# Minibinder mutations against a Nitrospirota RNA 2',3'-cyclic phosphodiesterase

Target sequence: MSGKGKEEKKEVKRLFFAVDLPGETLVRAGSLIDKFGISPAHVRFVHVNNLHISIKFLGDVGVKTIASLCEKAKEAVSGFGAIRLSIKGMGLFPNHTKPRIVWFGVGGETDKLARLESKLSKNIECLGFPADERPFTPHLTVGRVKSGSARGGLIRLVHNNRELKVGDAPVEVIHLYESRLGLYENRLGLCENRLGPGGAVYTKVESFPLSGAS

Starting binder, 73 residues: NAEKAIEAFLSYFEKVLKAFGSSGEETAEAIDKLYEQFDKMYDELDKDGEDEEVEMFVQAFMGVVSKYEALKR

Predicted structure:
């Protein structure tokens, strides 16, 4: 037995479950974000291609576990019909004193989405992802604050958009995404992995249609 | 570092969950401390590009605040 002094090379992917916005709502959200007029030096706004509602972050997942993960996720969502959500309102988190996250609100059948998240969490627990009883409140992150200089502008923006209606967001499928730093060309023409202006690069690993009867 | 900041945040998060069974003043105090720990944790995670890990904690934190506000009515 030589495993004690020798480790297998372990390949992992950083994975999370999320839902996408439908096309019309996605385009409108992106258009609104483009018009905010706040410097990228102060707020790192989410590129339209990265807008999503996060369901559950898994962290590093061994590639040999992914098939079992997908089986459990498919089982978890199989009893759910489509979940009707709406994207509306705008806010700052954790507060207006030192905001860190700029978000659009999520309304509609959010309790049903929370039940789906709970079922998913319980189903994958045996694979090494502890379920917990932390509350789940969906939101749509649209920006991440880099500088306190943005505070005044952000407060005005949220105030002017507190009645914002972005669109409907029916959830008919849950996605398993991989998150990676993007490849970017540096000043020497060499490609690098780094966090780009639009955030990480997200790649769909698997999709889980909601197919249960209502 | 990020690991210590996450541990501190989760410690206060557990205090908030316990406080819901006791008093509104104790809950409010625990939530105030949770704001402080989130701020430190955010700085560490954002530096490393851990956007989705941050989202996990934001969702949880929003959830306890929402629950607290509902209980105050």
């Amino acid at each position: 037995m030589s495993g004690k002094g020798k480790e297998e090379k372990k390949e992992v992917k950083r994975l999370f479950f999320a839902v996408d916005l439908p096309g019309e709502t996605l385009v409108r959200a992106g258009s609104l974000i483009d018009k905010f007029g706040i410097s990228p030096a102060h707020v790192r706004f989410v590129h339209v291609n990265n807008l999503h509602i996060s369901i559950k972050f898994l962290g590093d997942v061994g590639v040999k576990t992914i098939a079992s993960l997908c089986e459990k996720a498919k089982e978890a969502v199989s009893g759910f019909g489509a979940i009707r959500l709406s994207i509306k309102g705008m806010g700052l988190f954790p507060n207006h004193t030192k905001p860190r996250i700029v978000w659009f609100g999520v309304g509609g059948e959010t309790d049903k989405l929370a039940r789906l998240e709970s079922k998913l969490s319980k189903n994958i627990e045996c694979l090494g992802f502890p379920a917990d009883e932390r509350p789940f409140t969906p939101h749509l992150t649209v920006g991440r604050v880099k500088s306190g200089s943005a505070r005044g502008g952000l407060i005005r923006l949220v105030h002017n958009n507190r009645e914002l209606k972005v669109g409907d967001a029916p959830v008919e499928v849950i996605h398993l995404y991989e998150s990676r730093l993007g490849l970017y060309e540096n000043r020497l023409g060499l490609c690098e992995n780094r966090l780009g202006p639009g955030g990480a690069v997200y790649t769909k690993v698997e999709s889980f249609p909601l197919s249960g009867a209502s | 570092n990020a690991e210590k900041a996450i541990e501190a945040f989760l410690s206060y998060f557990e205090k908030v969950l316990k406080a819901f069974g006791s008093s509104g003043e104790e809950t409010a105090e625990a939530i105030d401390k949770l704001y402080e720990q989130f701020d430190k944790m955010y700085d560490e995670l954002d530096k490393d590009g851990e956007d989705e890990e941050v989202e996990m904690f934001v969702q949880a934190f929003m959830g306890v605040v929402s629950k607290y506000e509902a209980l105050k009515r």

The site on this phosphodiesterase combined aromatic residues (Phe16, Phe57, Phe93) with basic ones (Arg14, Arg44, Arg100, Arg134, Arg144). Binder helix 3 lay across the target's strands, helix 2 met the region from Phe93 to Arg100, and helix 1 reached Arg134. All structures and binding outcomes here were computed, not measured.

Each variant carried mutations in the binder and was built on the baseline, the best design up to that point.

1. E52A, F57T and F61M came first. Binder Glu52 had hydrogen-bonded to target His52, Ser54 and Tyr202, binder Phe57 had no stable partner, and binder Phe61 lay against target Phe93. When it came to these mutations, predicted binding got much worse. Met61 still met target Phe93, but Ala52 could not make the side-chain hydrogen bonds, a likely source of the loss.

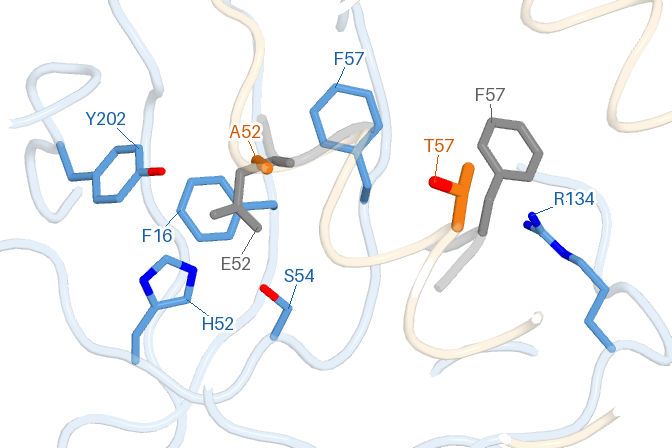
E52A and F57T, with old side chains in gray, new ones in orange and target residues, including Phe16, His52, Ser54 and Tyr202, in blue. Only one of the repeated predictions is pictured each time, with dashes for its possible hydrogen bonds; the text follows the consensus of the predictions, so the two can differ.

2. D43Q, E55S and M62Q replaced binder Asp43, paired with target Arg100; Glu55, bonded to target His139, Thr141 and Arg144; and Met62, nestled against target Phe93 and Trp103. For this set, predicted binding was far lower. The binder could not be placed reliably, so no new contacts were available to explain why.

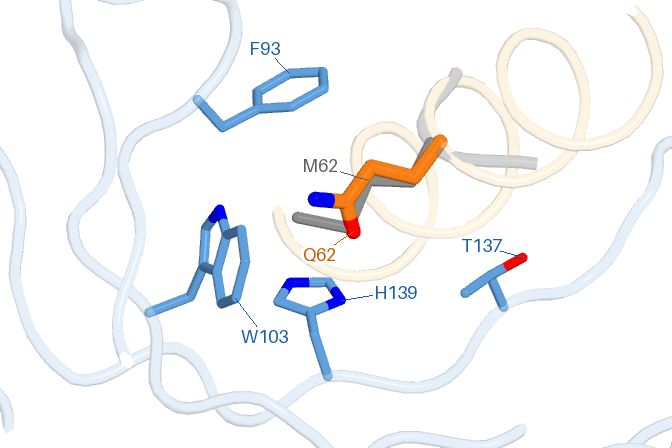
M62Q with target Phe93, Trp103, Thr137 and His139.

3. L10Q, D48E and V58T changed binder Leu10, which grazed target Arg134; Asp48, which lacked a lasting contact; and Val58, which rested on target Phe93 and His139. This variant was predicted to be a stronger binder and became the baseline. Gln10 and Thr58 kept the same neighbors, and Glu48 just reached target Leu181. The contacts did not explain the gain.

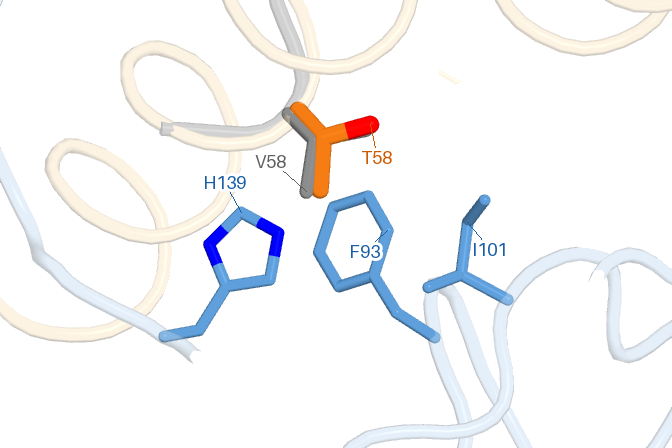
V58T with target Phe93, Ile101 and His139.

4. Y35S, D43S, E53Y and E55K altered binder Tyr35, which lay on target Pro94 and Asn95, and the acids paired with target Arg100, Arg14 and Arg144, respectively. Introducing them sharply decreased predicted affinity. Those salt bridges vanished, Ser35 only skimmed the loop, and Lys55 kept just target Thr141. Stripping negative charge opposite so many arginines probably hurt.

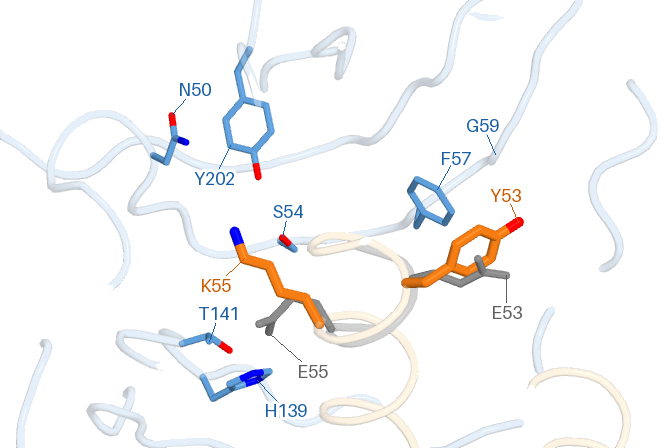
E55K and E53Y with target Phe57, His139, Thr141 and Tyr202.

5. Y42E, E48D and E52Q were combined. Binder Tyr42 had hydrogen-bonded to the backbone of target Arg100 and Val145, Glu48 had brushed target Leu181, and Glu52 had held its original hydrogen bonds. With these mutations, modelled binding got much worse. Glu42 formed salt bridges with target Arg100 and Arg144, while binder Glu55 lost its bridge to Arg144 and Gln52 lost target His52. The new charge pairs apparently could not replace the contacts given up.

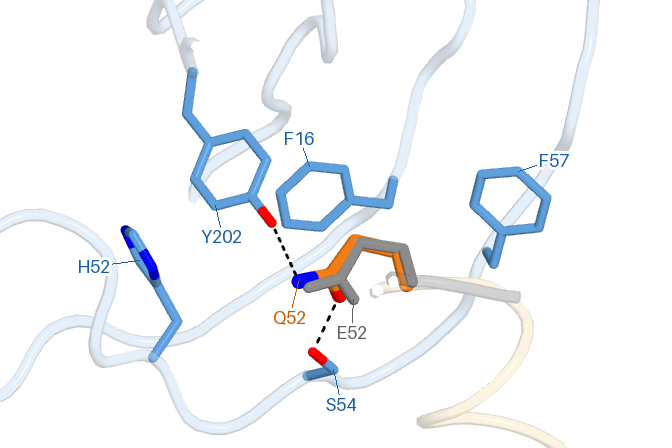
E52Q with target Phe16, His52, Ser54 and Tyr202.

6. F13Q, D43E, E52Y and Q59E changed binder Phe13, against target Arg134; Asp43, paired with target Arg100; Glu52, beside target Phe16 and Tyr202; and Gln59, bonded to the backbone of target Ser54. For this combination, predicted binding was lower. Tyr52 bonded to the backbone of target Leu15 and Gly59, Glu43 kept its bridge, and Glu59 turned to target His139. Gln13 lost contact and the binder shifted, either of which may have outweighed the new interactions.

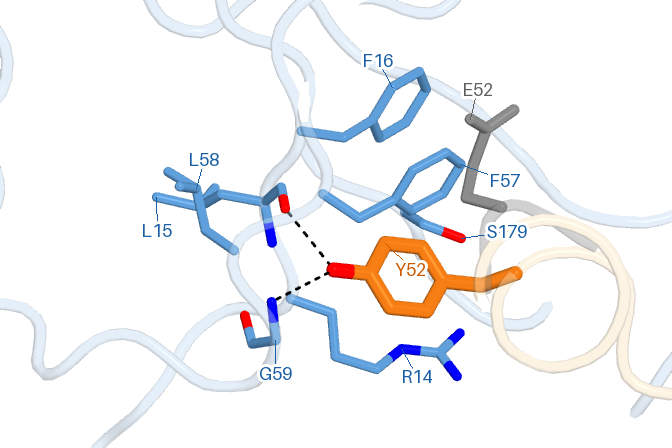
E52Y with target Arg14, Leu15, Phe16, Phe57 and Gly59.

7. Y35F, E48R and T58R replaced binder Tyr35, on target Pro94 and Asn95; Glu48, near target Leu181; and Thr58, on target Phe93 and His139. The variant was a far weaker predicted binder than the baseline. Phe35 kept only target Pro94. Arg58 hydrogen-bonded to target His139, and binder Glu55 lost its own bond there, suggesting that the long cation disturbed its neighbor.

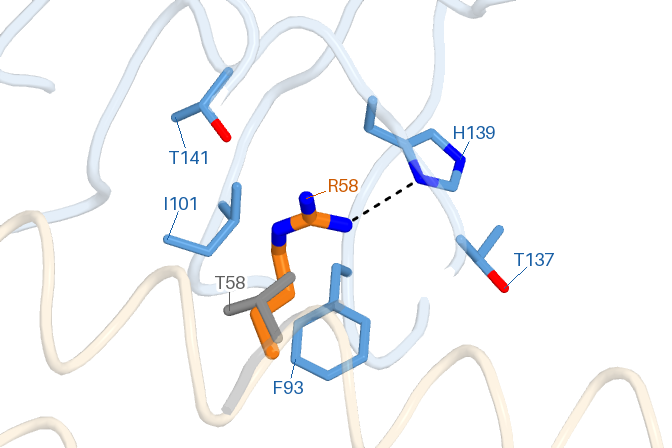
T58R with target Phe93, Ile101, His139 and Thr141.

8. D46F and E52Y exchanged two binder acids for aromatics. Asp46 had paired with target Arg44, and Glu52 had bonded to target His52, Ser54 and Tyr202. Introducing both increased predicted affinity, and they were carried into the baseline. Phe46 lay against target Arg44, Arg144, Val145 and Lys146. Tyr52 settled among target Arg14, Phe16 and Phe57, bonding to the backbone of Leu15, Leu58 and Gly59. Rings pack well against long basic side chains and tyrosine adds a polar tip, so either mutation could have helped.

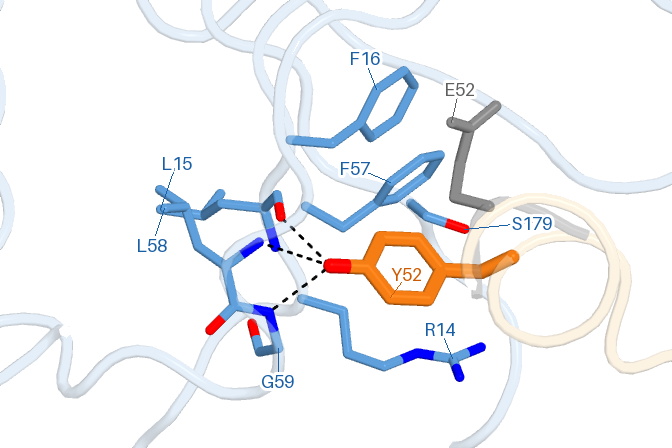
E52Y with target Leu15, Phe16, Phe57, Leu58 and Gly59.

9. F46W and Y52M replaced those two rings, which had faced target Arg44 and Phe16, respectively. When it came to this pair, predicted binding got much worse. Binder Trp46 lost target Val145, and Met52 kept some packing but none of the backbone hydrogen bonds. Hydrophobic bulk alone seemed insufficient, though neither mutation was tested separately.

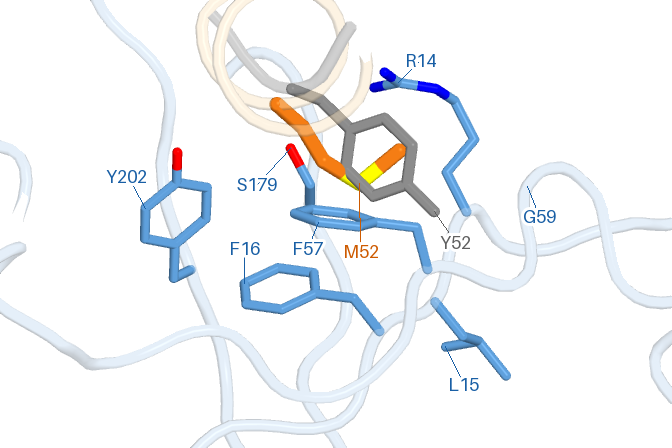
Y52M with target Arg14, Phe16, Phe57 and Ser179.

10. E55K, A60L, V64T and V65T all fell in binder helix 3. Glu55 had bonded to target His139, Thr141 and Arg144, while the others made little or no contact. For this variant, computed binding was far lower. Leu60 leaned on target Arg134, and Lys55 swung toward target Asn50 and Tyr202. Reversing the charge beside target Arg144 was the likeliest cause.

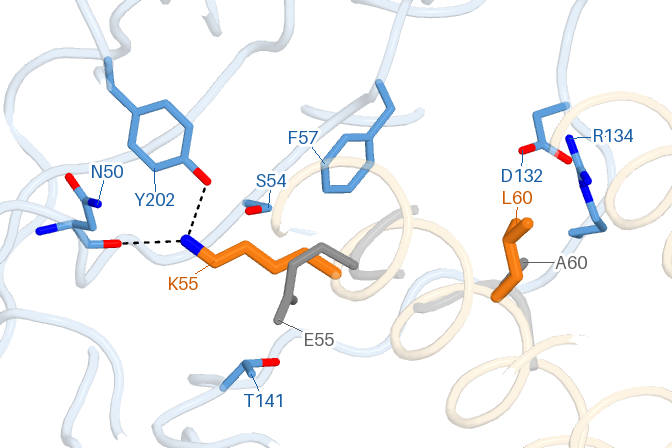
E55K and A60L with target Asn50, Arg134, Thr141 and Tyr202.

11. F13E and D39Y changed binder Phe13, which lay against target Arg134, and Asp39, which bridged to target Lys98 and Arg100. The variant was predicted to bind more weakly than the baseline. Glu13 paired with target Arg134, and Tyr39 bonded to target Asn95 and the Lys98 backbone. Binder Tyr42, however, lost its bond to target Val145. That loss, or removal of the Phe13 ring, may have been the cost.

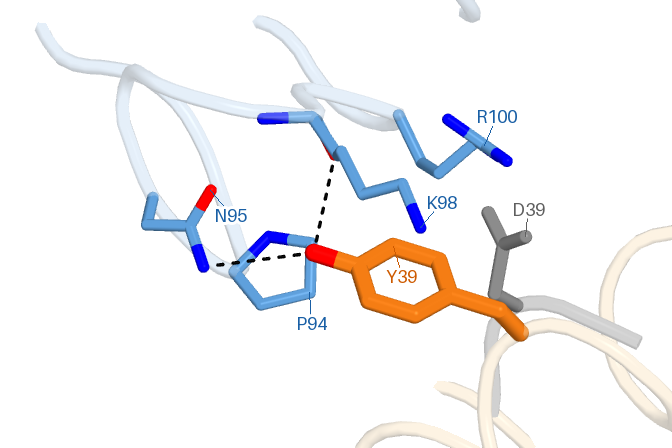
D39Y with target Pro94, Asn95, Lys98 and Arg100.

12. F38W, D39Y, F61M and V65Q came together. Binder Phe38 had touched target Phe93, Pro94 and Arg100, and Asp39 had bridged to target Lys98 and Arg100. Binder Phe61 and, faintly, Val65 had met target Phe93. Introducing the set increased predicted affinity, making it the baseline. Trp38 added target Ile101, and Tyr39 lay along target Pro94, Lys98 and Arg100 with the hydrogen bonds seen in variant 11. Met61 and Gln65 stayed by target Phe93. Fuller coverage of this loop plausibly helped, but no mutation was isolated.

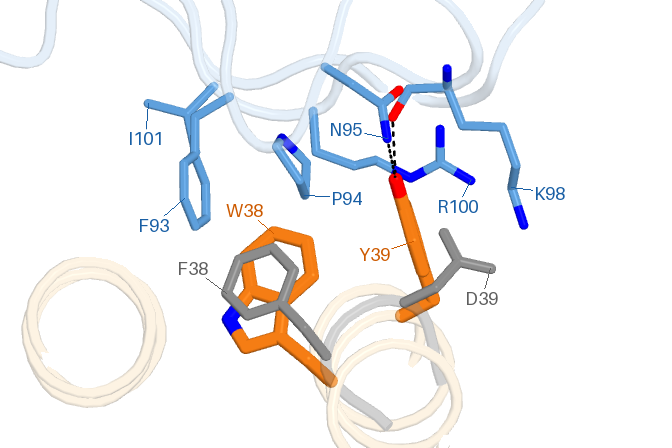
D39Y and F38W with target Phe93, Pro94, Asn95, Lys98, Arg100 and Ile101.

13. Y35L and E55D shortened binder Tyr35, on target Pro94, and Glu55, bonded to target Thr141 and Arg144. With this pair, predicted binding stayed about where it was, and the baseline was kept. Leu35 still touched target Pro94, while Asp55 kept the salt bridge but lost target Thr141. Charge therefore seemed to matter more than reach at position 55.

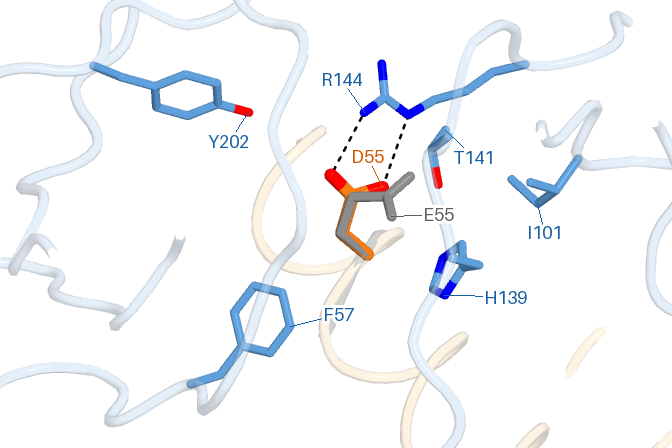
E55D with target Phe57, His139, Thr141 and Arg144.

14. F13S, V54L and M56S changed binder Phe13, on target Arg134; Val54, in light contact with target Ile101 and Arg144; and Met56, on target Phe57. For these mutations, predicted binding was lower. Ser13 hydrogen-bonded to target Arg134, Leu54 pressed on target Arg144, and Ser56 still met target Phe57. The serines probably buried less surface, and binder Tyr42 and Phe46 also lost their hold on target Val145.

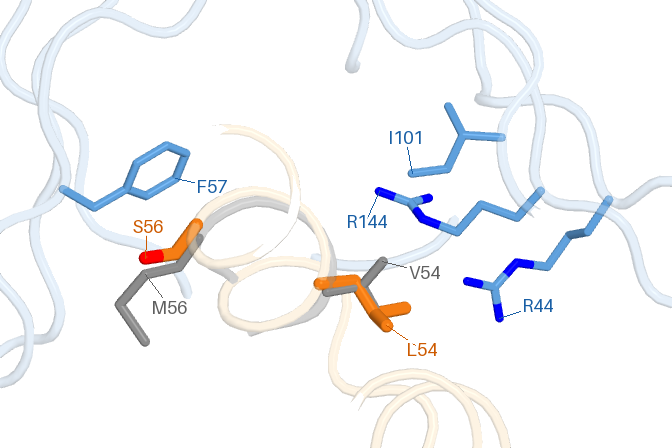
V54L and M56S with target Arg44, Phe57, Ile101 and Arg144.

15. V54L, V64L and K67M altered binder Val54, close to target Ile101 and Arg144; Val64, grazing target Arg134; and Lys67, against target Arg134 and Pro135. This variant was a weaker predicted binder than the baseline. The new side chains gained no partners, and binder Tyr42 again lost its bond to target Val145. Leu54, shared with variant 14, may have nudged it aside.

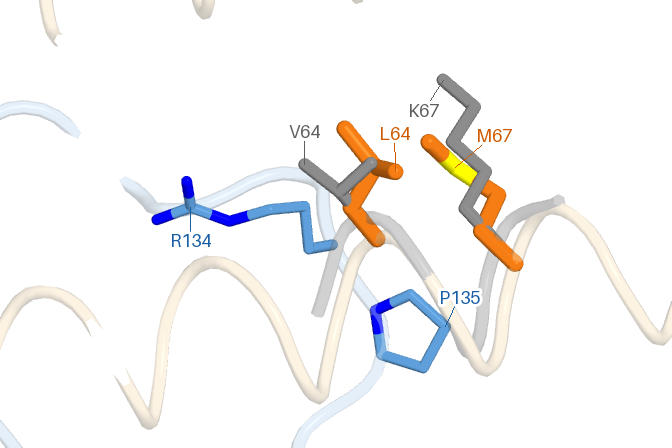
K67M and V64L with target Arg134 and Pro135.

The best design was variant 12, predicted to bind far better than the start. It carried L10Q, F38W, D39Y, D46F, D48E, E52Y, V58T, F61M and V65Q.

Final sequence: NAEKAIEAFQSYFEKVLKAFGSSGEETAEAIDKLYEQWYKMYDELFKEGEDYEVEMFTQAMMGVQSKYEALKR

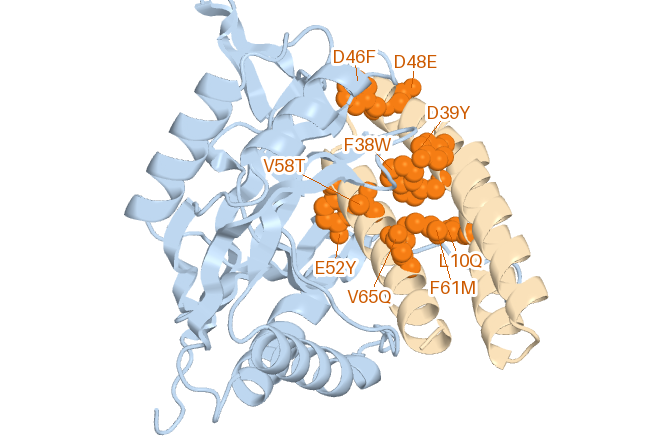
The final complex, with the target in pale blue, the binder in pale orange and side chains that differ from the start as orange spheres.

Because mutations always came in groups, the preferences at single positions were inferred. The predictions favored binder aromatics that combined packing with hydrogen bonds to the target backbone: Tyr52 beside target Phe16 and Phe57, Tyr42 at target Arg100 and Val145, and Tyr39 along the loop bearing target Lys98. They also favored binder Trp38 and Met62 over target Phe93, Phe46 against target Arg44 and Arg144, and Phe13 on target Arg134. The best design kept acids at binder positions 43, 50, 51 and 55 opposite target arginines, and either Glu or Asp appeared to serve at 55.

In the binder, the predictions argued against lysine at 55, arginine at 58, glutamate at 42, leucine at 54, polar replacements for Phe13, and Ala, Gln or Met at 52.